# Design review: a minibinder for an anti-sigma factor antagonist

The target was an anti-sigma factor antagonist from Planctomycetota, or possibly one domain of it.

Target sequence: MSGIAGKGPLKAIRWIEHVAVVDVAGDIDLNTSPEFQQGLLRVLDLRPGKLVVNLSGVMYMDSSGVASLVKMLSRARRTGAAMCLASMTDRVRDIFEITRLDRVFDIYPTEQEALASA

The site was a largely helical surface with adjoining loops, where hydrophobic side chains lay among serines and charged residues. The starting design was a helical minibinder of 69 residues.

Starting binder: MSEKDKKKVKEKIEKMKEAIKKYHEEGGEDEGEVYKIYMELFEAMMKAGISKEEIMKIMEDFLKAFLSN

Backbone model:
């Protein structure tokens, strides 16, 4: 699972107790979204208590990337895992604000705040 | 904004209304399909040149309808 670094947007998977932190980087678009989604799904299959998606390396995300995150949120809810997003760049944050998906996701300015959330 | 772009936005608005209705009729099981159409509507409005402020209002209205039932 964690060995997919450098082949797609999931660059690292870090475990802090029962929290899985996924470091994401690069563009998340139609070309990369399948691997992005598949990787996050595999992390959720490991049954973390919380999934933190660290978006600090993501400079661009289109509708396919957003749809992937929504699918993962739905999956996390069905399995009882919490899911939150951390460290969005300004461009990615703008998309969530315009679409009002900032009201659907738990979003934190930093990974540390996401880790500290209940 | 072209008439083709305006027509596309109107089509996506109607699809959005239908998707929300179907979701609630079916007991809330496939929110993924609703969000797919939601993002397609967003993209259509951006392409049509609709202002950010108007897009946010439309998206908020649909999200409220989707989440509050």
């Amino acid at each position: 699972m964690s060995g997919i670094a450098g082949k797609g947007p999931l660059k690292a998977i870090r475990w802090i107790e029962h929290v899985a932190v996924v470091d994401v980087a690069g563009d998340i678009d139609l070309n990369t979204s399948p691997e992005f989604q598949q990787g996050l799904l595999r992390v959720l299959d490991l049954r973390p208590g919380k999934l933190v998606v660290n978006l600090s390396g993501v400079m661009y995300m289109d509708s396919s990337g957003v749809a992937s995150l929504v699918k993962m949120l739905s999956r996390a809810r069905r399995t009882g895992a919490a899911m939150c997003l951390a460290s969005m760049t300004d461009r990615v944050r703008d998309i969530f604000e315009i679409t009002r998906l900032d009201r659907v996701f738990d979003i934190y300015p930093t990974e540390q705040e996401a880790l500290a959330s209940a | 904004m072209s008439e083709k772009d305006k027509k596309k936005v109107k089509e996506k608005i109607e699809k959005m209304k239908e998707a929300i209705k179907k979701y609630h009729e079916e007991g809330g099981e496939d929110e993924g399909e609703v969000y797919k159409i939601y993002m397609e509507l967003f993209e259509a409005m951006m392409k049509a040149g609709i202002s950010k402020e108007e897009i946010m209002k439309i998206m908020e209205d649909f999200l409220k309808a989707f989440l509050s039932n």

On binder helix 2, Tyr35, Tyr38, Met39 and Phe42 covered a target patch that included Val66, Val70, Ile95, Ile98, Thr99 and Leu101. Binder Glu31 and Glu43 hydrogen-bonded to target Ser74 and Ser63, respectively. Binder helix 3 ran past target Ile98 and Thr99, its Glu60 forming salt bridges with target Arg100 and Arg103.

All structures and outcomes here were computed, and none was measured. Each mutant was built on, and compared with, the best design so far, called the incumbent.

## 1. Y38F and M56I

The complex with the Y38F/M56I mutant was predicted to hold far less tightly than the starting one. Binder Tyr38 had hydrogen-bonded to the backbone of target Thr99, while binder Met56 had rested on target Ile98. The mutant could not be placed reliably. Phenylalanine lacks tyrosine's hydroxyl, making a lost hydrogen bond plausible, although M56I may have contributed.

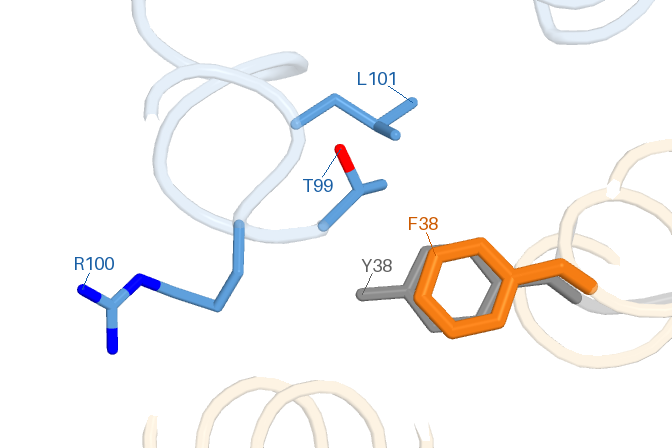
Y38F beside target Thr99, Arg100 and Leu101, with the old side chain gray, the new one orange and target residues blue. In every panel, a dashed line is a polar contact in that particular model; the description keeps to bonds found in a majority of the models.

## 2. K21E and Y35A

Computationally, the binder carrying K21E and Y35A bound comparably to the incumbent, which stayed. Binder position 21, on helix 1, had no stable target contact in either form. Binder Tyr35 had reached target Val70, Leu101 and Val104, whereas alanine touched Ala67 and Val70. The large ring therefore appeared dispensable.

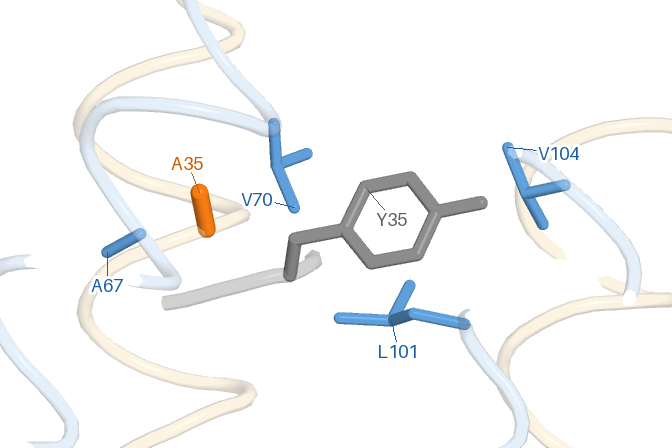
Y35A with target Ala67, Val70, Leu101 and Val104.

## 3. Y38A, F42Y and K52Q

For predicted binding, Y38A, F42Y and K52Q together were strongly detrimental. No dependable arrangement emerged. Alanine removed both the hydroxyl and the ring that binder Tyr38 had presented to target Thr99 and Leu101. Binder Phe42 and Lys52 had both touched target Ile98, so the loss could not be assigned to one substitution.

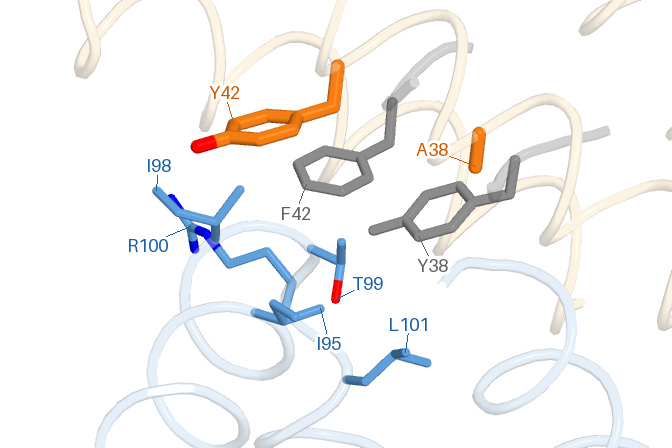
F42Y and Y38A with target Ile95, Ile98, Thr99 and Leu101.

## 4. Y38F and K52L

My read of the prediction for Y38F with K52L was a probable large loss in affinity. The mutant's placement was uncertain. K52L removed a charge from a helix 3 side chain beside target Ile98, but Y38F had now fared badly with different partners, pointing toward the hydrogen bond to target Thr99.

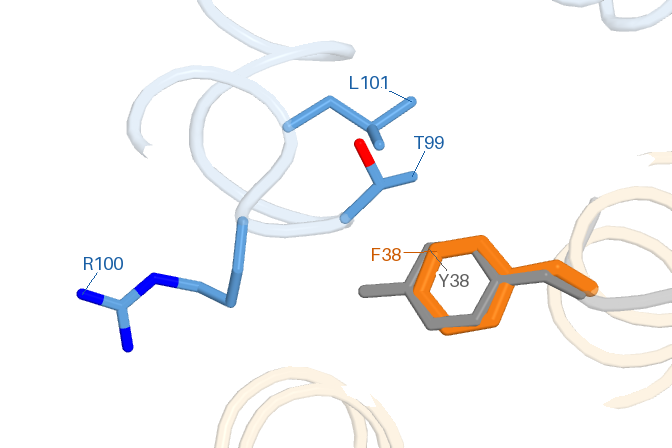
Y38F laid onto the earlier design's pose, near target Thr99, Arg100 and Leu101.

## 5. Y38D and E60N

The computed verdict on Y38D with E60N was severely detrimental. No trustworthy complex was obtained. Aspartate put a short, charged side chain where the binder's ring had covered target Thr99 and Leu101, and asparagine could not reproduce binder Glu60's salt bridges to target Arg100 and Arg103. Either could have been costly.

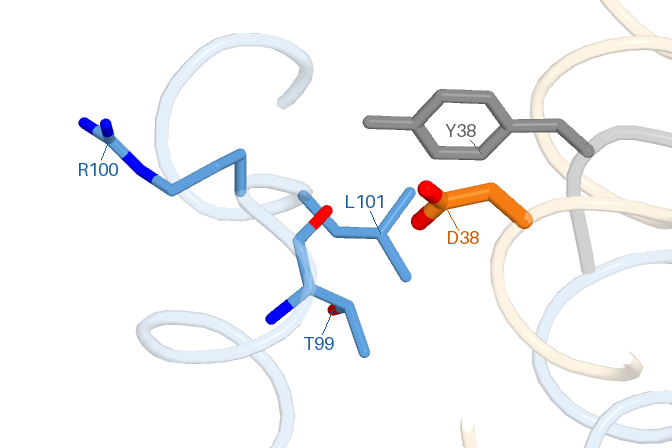
Y38D with target Thr99, Arg100 and Leu101.

## 6. Y35A and M39I

The Y35A/M39I complex was modelled as about as tight as the incumbent's, and neither substitution was kept. Binder Ala35 retained contact with target Val70, while binder Ile39 met target Ser63, Val66 and Thr99 just as methionine had. A branched hydrophobic side chain apparently could do the same job.

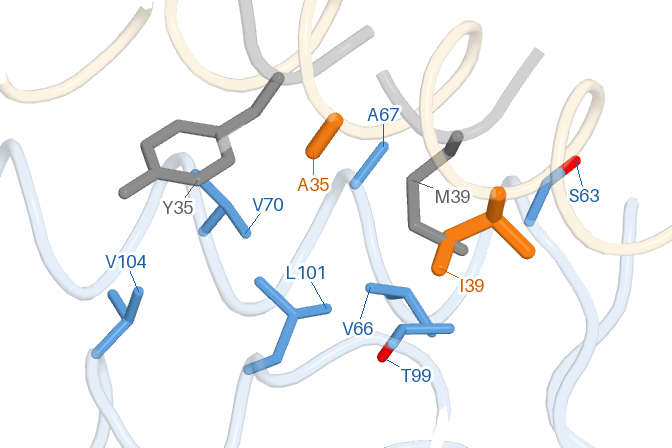
M39I and Y35A with target Ser63, Val66, Val70 and Thr99.

## 7. E43Y, M56Y and L63D

Computationally, the binder carrying E43Y, M56Y and L63D bound far less favorably than the incumbent. Its position on the target was unresolved. Binder Glu43 had hydrogen-bonded to target Ser63, binder Met56 had touched target Ile98, and binder Leu63 had lain against target Arg100 and Val104. A carboxylate beside that valine could have been unfavorable, but nothing isolated it.

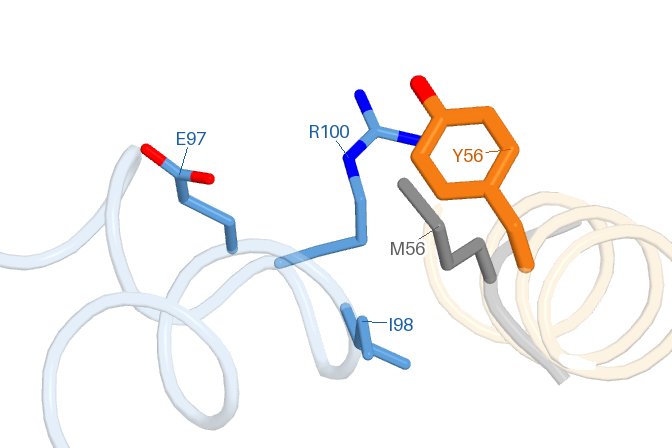
M56Y with target Glu97, Ile98 and Arg100.

## 8. G32A and E43Y

For predicted binding, G32A with E43Y was beneficial, and this mutant became the incumbent. Binder Gly32 had made no lasting contact, but alanine reached target Val70 and Lys71; alanine also generally suits a helix better. Binder Tyr43 traded glutamate's hydrogen bonds with target Ser63 for packing against target Tyr60 and Asp62 and a hydrogen bond to the Met61 backbone. Binder Lys36 also gained contact with target Ala67.

Either substitution could have supplied the gain. The result did suggest that E43Y alone had not caused the loss in mutant 7.

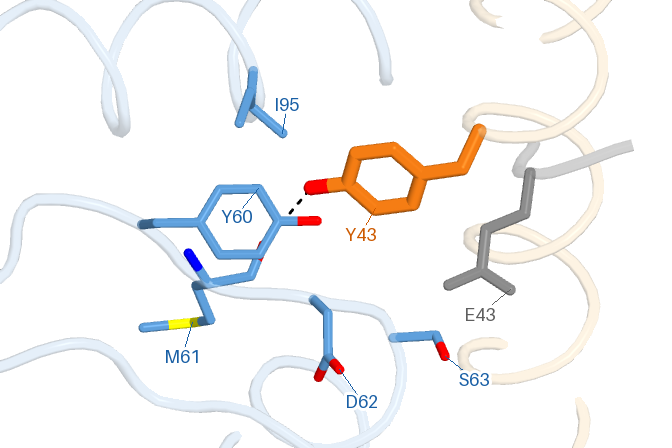
E43Y with target Tyr60, Met61, Asp62 and Ser63.

## 9. Y35E and Y38F

I read Y35E with Y38F as probably a steep drop in modelled affinity from the new incumbent. No reliable contacts could be assigned. The binder again lacked Tyr38's hydroxyl, and it now also carried a charge at position 35, which had faced the hydrophobic target residues Val70, Leu101 and Val104.

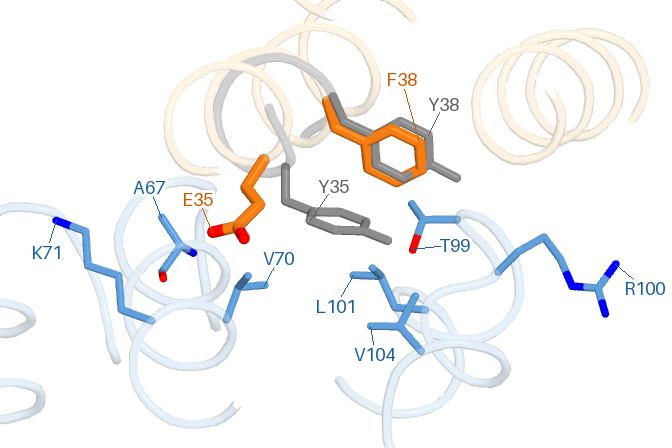
Y35E and Y38F laid onto the earlier design's pose, near target Val70, Thr99, Leu101 and Val104.

## 10. M39H and I55M

Evaluation of M39H with I55M returned a strongly detrimental prediction. The mutant had no convincing placement. Binder Ile55 had only grazed target Ile98, whereas binder Met39 had nestled against target Ser63, Val66 and Thr99. A rigid, polar imidazole in methionine's place seemed the likelier cause.

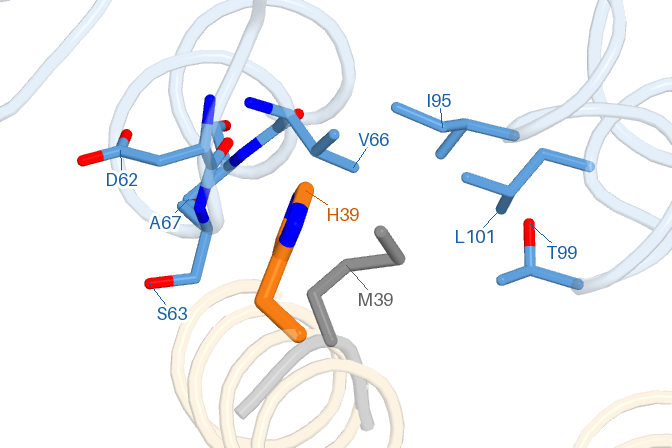
M39H laid onto the earlier design's pose, near target Ser63, Val66 and Thr99.

## 11. K36R, Y38H and M39S

The K36R/Y38H/M39S complex was predicted to be much weaker than the incumbent's. Binder Arg36 lost lysine's contacts with target Ser63 and Ala67. Binder His38 kept the hydrogen bond to the target Thr99 backbone but no longer packed against Thr99 or Leu101, and binder Ser39 also fell short of that threonine. Other contacts shifted too. Preserving the hydrogen bond was apparently insufficient when the surrounding packing was lost.

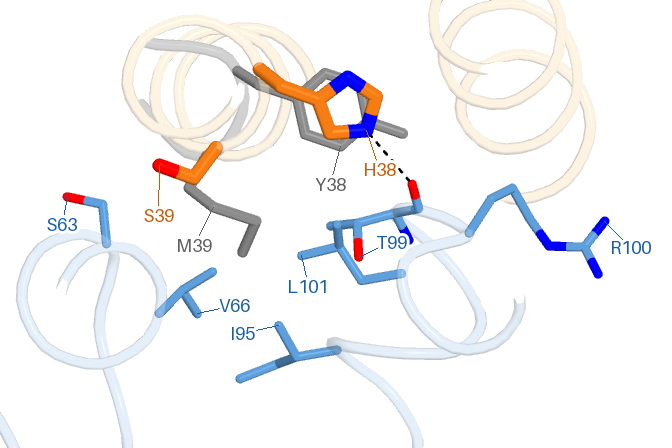
M39S and Y38H with target Ser63, Val66, Thr99 and Leu101.

## 12. E31A and Y43W

Computationally, the binder carrying E31A and Y43W bound unfavorably compared with the incumbent. Binder Glu31 had touched target Val70, hydrogen-bonded to Ser74 and formed a salt bridge with Arg77; alanine merely brushed Val70. Binder Trp43 lay against target Tyr60 and Ile95 but gave up the Asp62 contact and Met61 hydrogen bond. Losses at either position could have explained the decline.

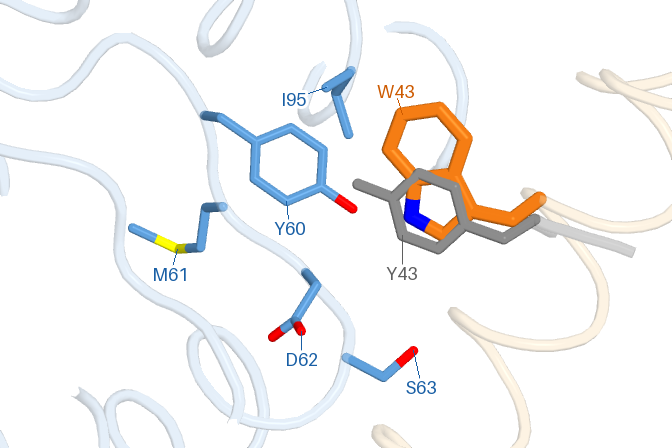
Y43W with target Tyr60, Met61, Asp62 and Ile95.

## 13. Y38K, I55T and M59F

For modelled binding, Y38K, I55T and M59F were highly detrimental. The complex was too uncertain to interpret. Binder Tyr38 and Met59 had both pressed on target Thr99, with binder Ile55 near target Ile98. Introducing charge, polarity and a bulky ring together may have disrupted this largely nonpolar cluster.

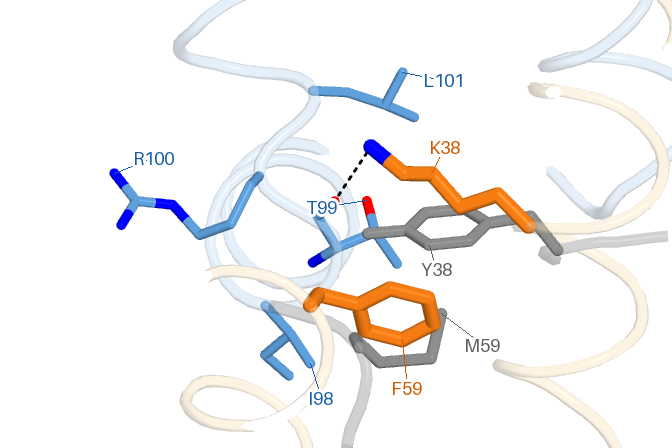
Y38K and M59F with target Ile98, Thr99 and Leu101.

## 14. M39Q and E40V

My reading of M39Q with E40V was a likely large loss in predicted affinity. No credible binding geometry emerged. Binder Glu40 had only skimmed target Ser63, so suspicion fell on binder position 39. Glutamine resembles methionine in length, but its polar amide probably suited target Val66 poorly.

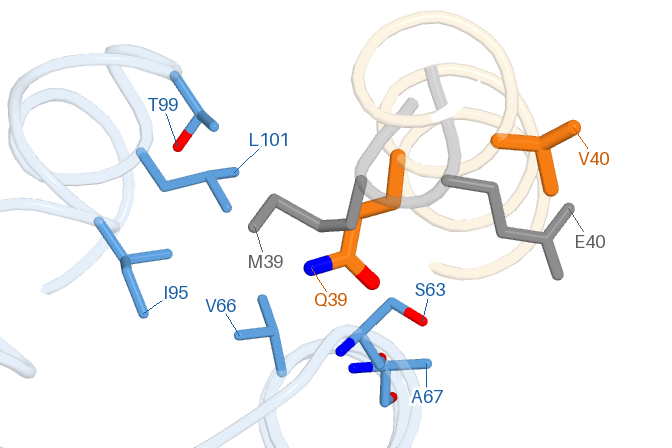
M39Q and E40V with target Ser63, Val66 and Thr99.

## 15. M56Q and F62Q

The computed verdict on M56Q with F62Q was inconsequential, and the incumbent stood. Binder Gln56 exchanged methionine's contact with target Ile98 for a hydrogen bond to the target Glu97 backbone and packing against Arg100, which binder Leu63 stopped touching. These changes may have balanced out. Binder position 62 had no persistent target contact before or after.

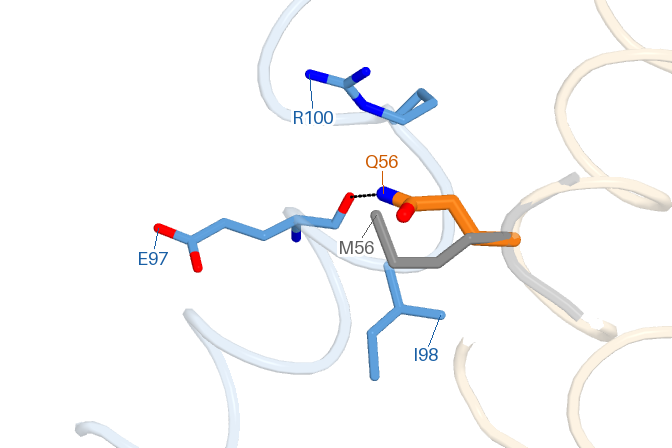
M56Q with target Glu97, Ile98 and Arg100.

## 16. Y35V and Y43H

The Y35V/Y43H complex was expected to hold far less tightly than the incumbent's. Binder Val35 touched target Val66, Ala67 and Val70 but not Leu101 or Val104. Binder His43 lost tyrosine's hold on target Tyr60, Met61 and Asp62, scarcely reaching Ser63. Binder Glu31's salt bridge and Ala32's packing also disappeared. Since a small residue at 35 had been tolerated, Y43H was a reasonable suspect, though valine's poor helix propensity could also have mattered.

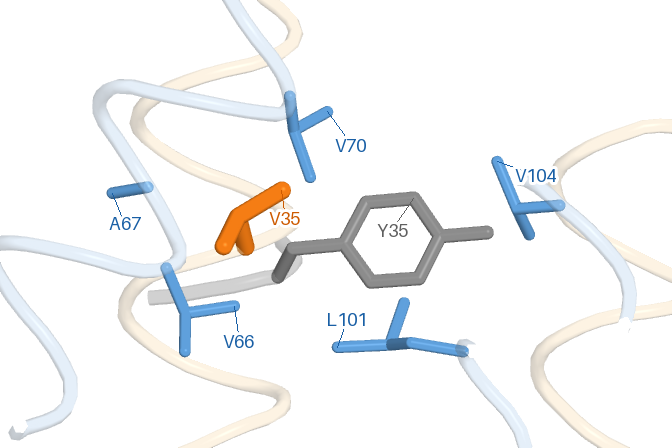
Y35V with target Val66, Ala67, Val70, Leu101 and Val104.

## 17. E31P, F42Y and Y43E

Computationally, the binder carrying E31P, F42Y and Y43E bound much less favorably than the incumbent. Binder Pro31 lacked glutamate's polar bonds and only grazed target Val70 and Ser74. Binder Tyr42 kept phenylalanine's contacts with target Ile95, Ile98 and Thr99. The restored binder Glu43 bonded to the target Ser63 backbone but left Tyr60, Met61 and Asp62 unengaged. Binder Ala32 and Lys36 lost packing too, suggesting a general loosening along helix 2.

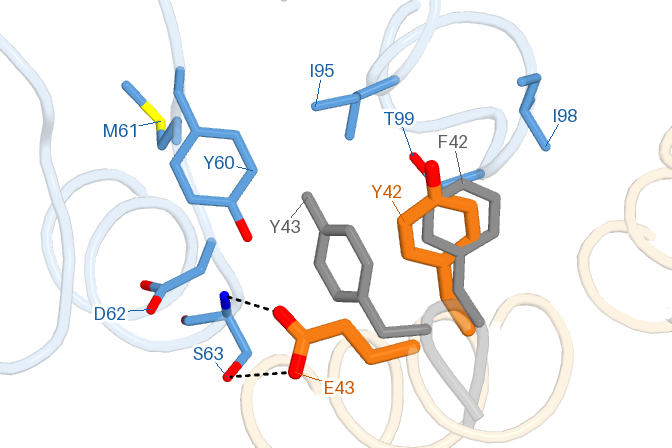
F42Y and Y43E with target Tyr60, Met61, Ser63, Ile95 and Ile98.

## 18. F42Y and Y43F

For predicted binding, F42Y with Y43F was neutral, and neither was carried forward. Binder Tyr42 again preserved phenylalanine's contacts. Binder Phe43 stayed against target Tyr60 and Asp62 without the hydrogen bond to Met61. Unless the substitutions offset each other, the six-membered ring at binder position 43 mattered more than its hydroxyl.

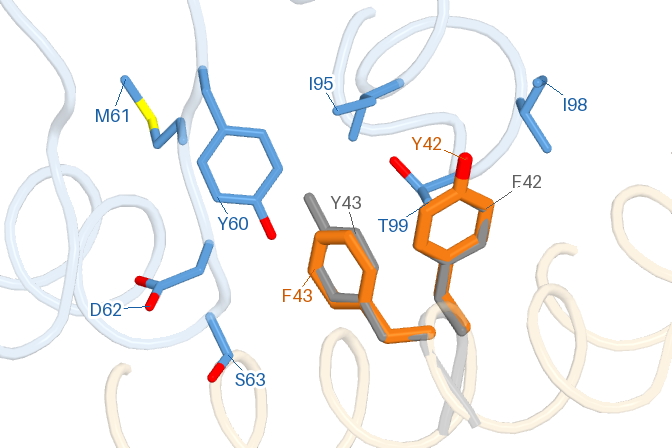
Y43F and F42Y with target Tyr60, Met61, Asp62, Ile95 and Ile98.

## 19. E31P, Y35A and F66L

My read on E31P, Y35A and F66L was a probable gain in predicted affinity, and the mutant replaced the incumbent. Binder Pro31 and Ala35 both touched target Val70, but gave up their predecessors' contacts with target Ser74, Arg77, Leu101 and Val104. Binder Ala32 lost target Val70, and binder position 66 had no consistent target contact in either form. The contacts did not explain the gain. Proline can suit the beginning of a helix, so an effect on the binder's own fold was conceivable.

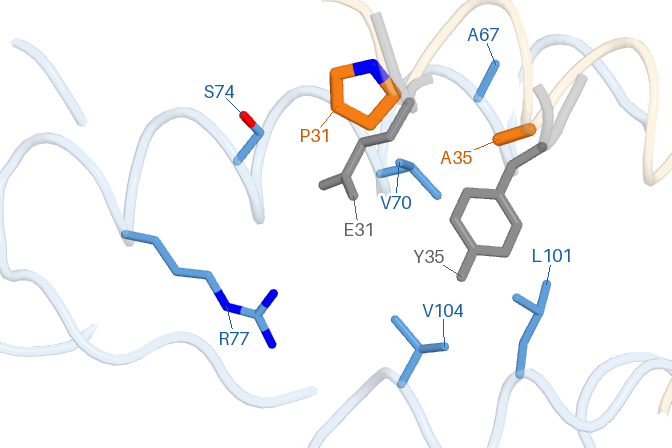
Y35A and E31P with target Val70, Ser74, Arg77, Leu101 and Val104.

## The resulting design

Mutant 19 was the overall best, carrying E31P, G32A, Y35A, E43Y and F66L. It was predicted to bind far better than the start, with a confidently modelled interface.

Final binder: MSEKDKKKVKEKIEKMKEAIKKYHEEGGEDPAEVAKIYMELFYAMMKAGISKEEIMKIMEDFLKALLSN

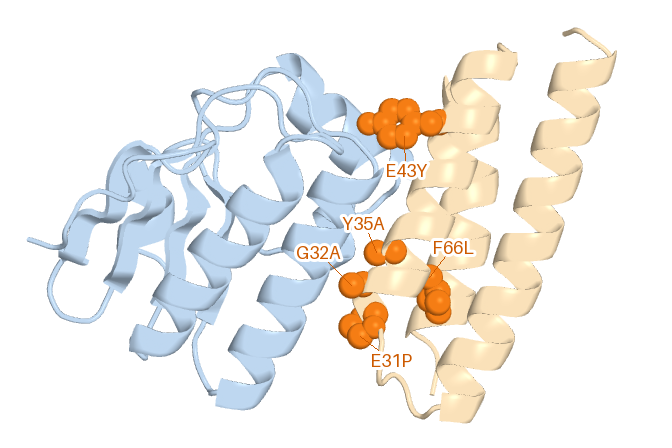
The whole final complex, with the target pale blue, the binder pale orange and side chains that differ from the start as orange spheres.

## What the predictions favored

The predictions favored a binder centered on target Thr99 and its hydrophobic neighbors. Binder Tyr38 supplied both ring packing and a backbone hydrogen bond there, and every mutant replacing it fared far worse, although none changed it alone. Binder position 39 suited methionine or isoleucine, and position 42 phenylalanine or tyrosine. At position 43, tyrosine or phenylalanine served best against the target loop from Tyr60 to Asp62.

Near target Val70, the favored binder combined compact residues: Pro31, Ala32 and Ala35. On helix 3, it retained Lys52, Ile55 and Met56 against target Ile98, Met59 against target Thr99, Leu63 against target Val104, and Glu60 paired with target Arg100 and Arg103. Their individual contributions remained untested, and binder position 56 tolerated glutamine.

The combinations to avoid were those that replaced binder Tyr38, put a polar side chain at 39, swapped Tyr43 for histidine, glutamate or, less severely, tryptophan, or brought acidic residues to binder positions 35 or 63, opposite the target's hydrophobic surface.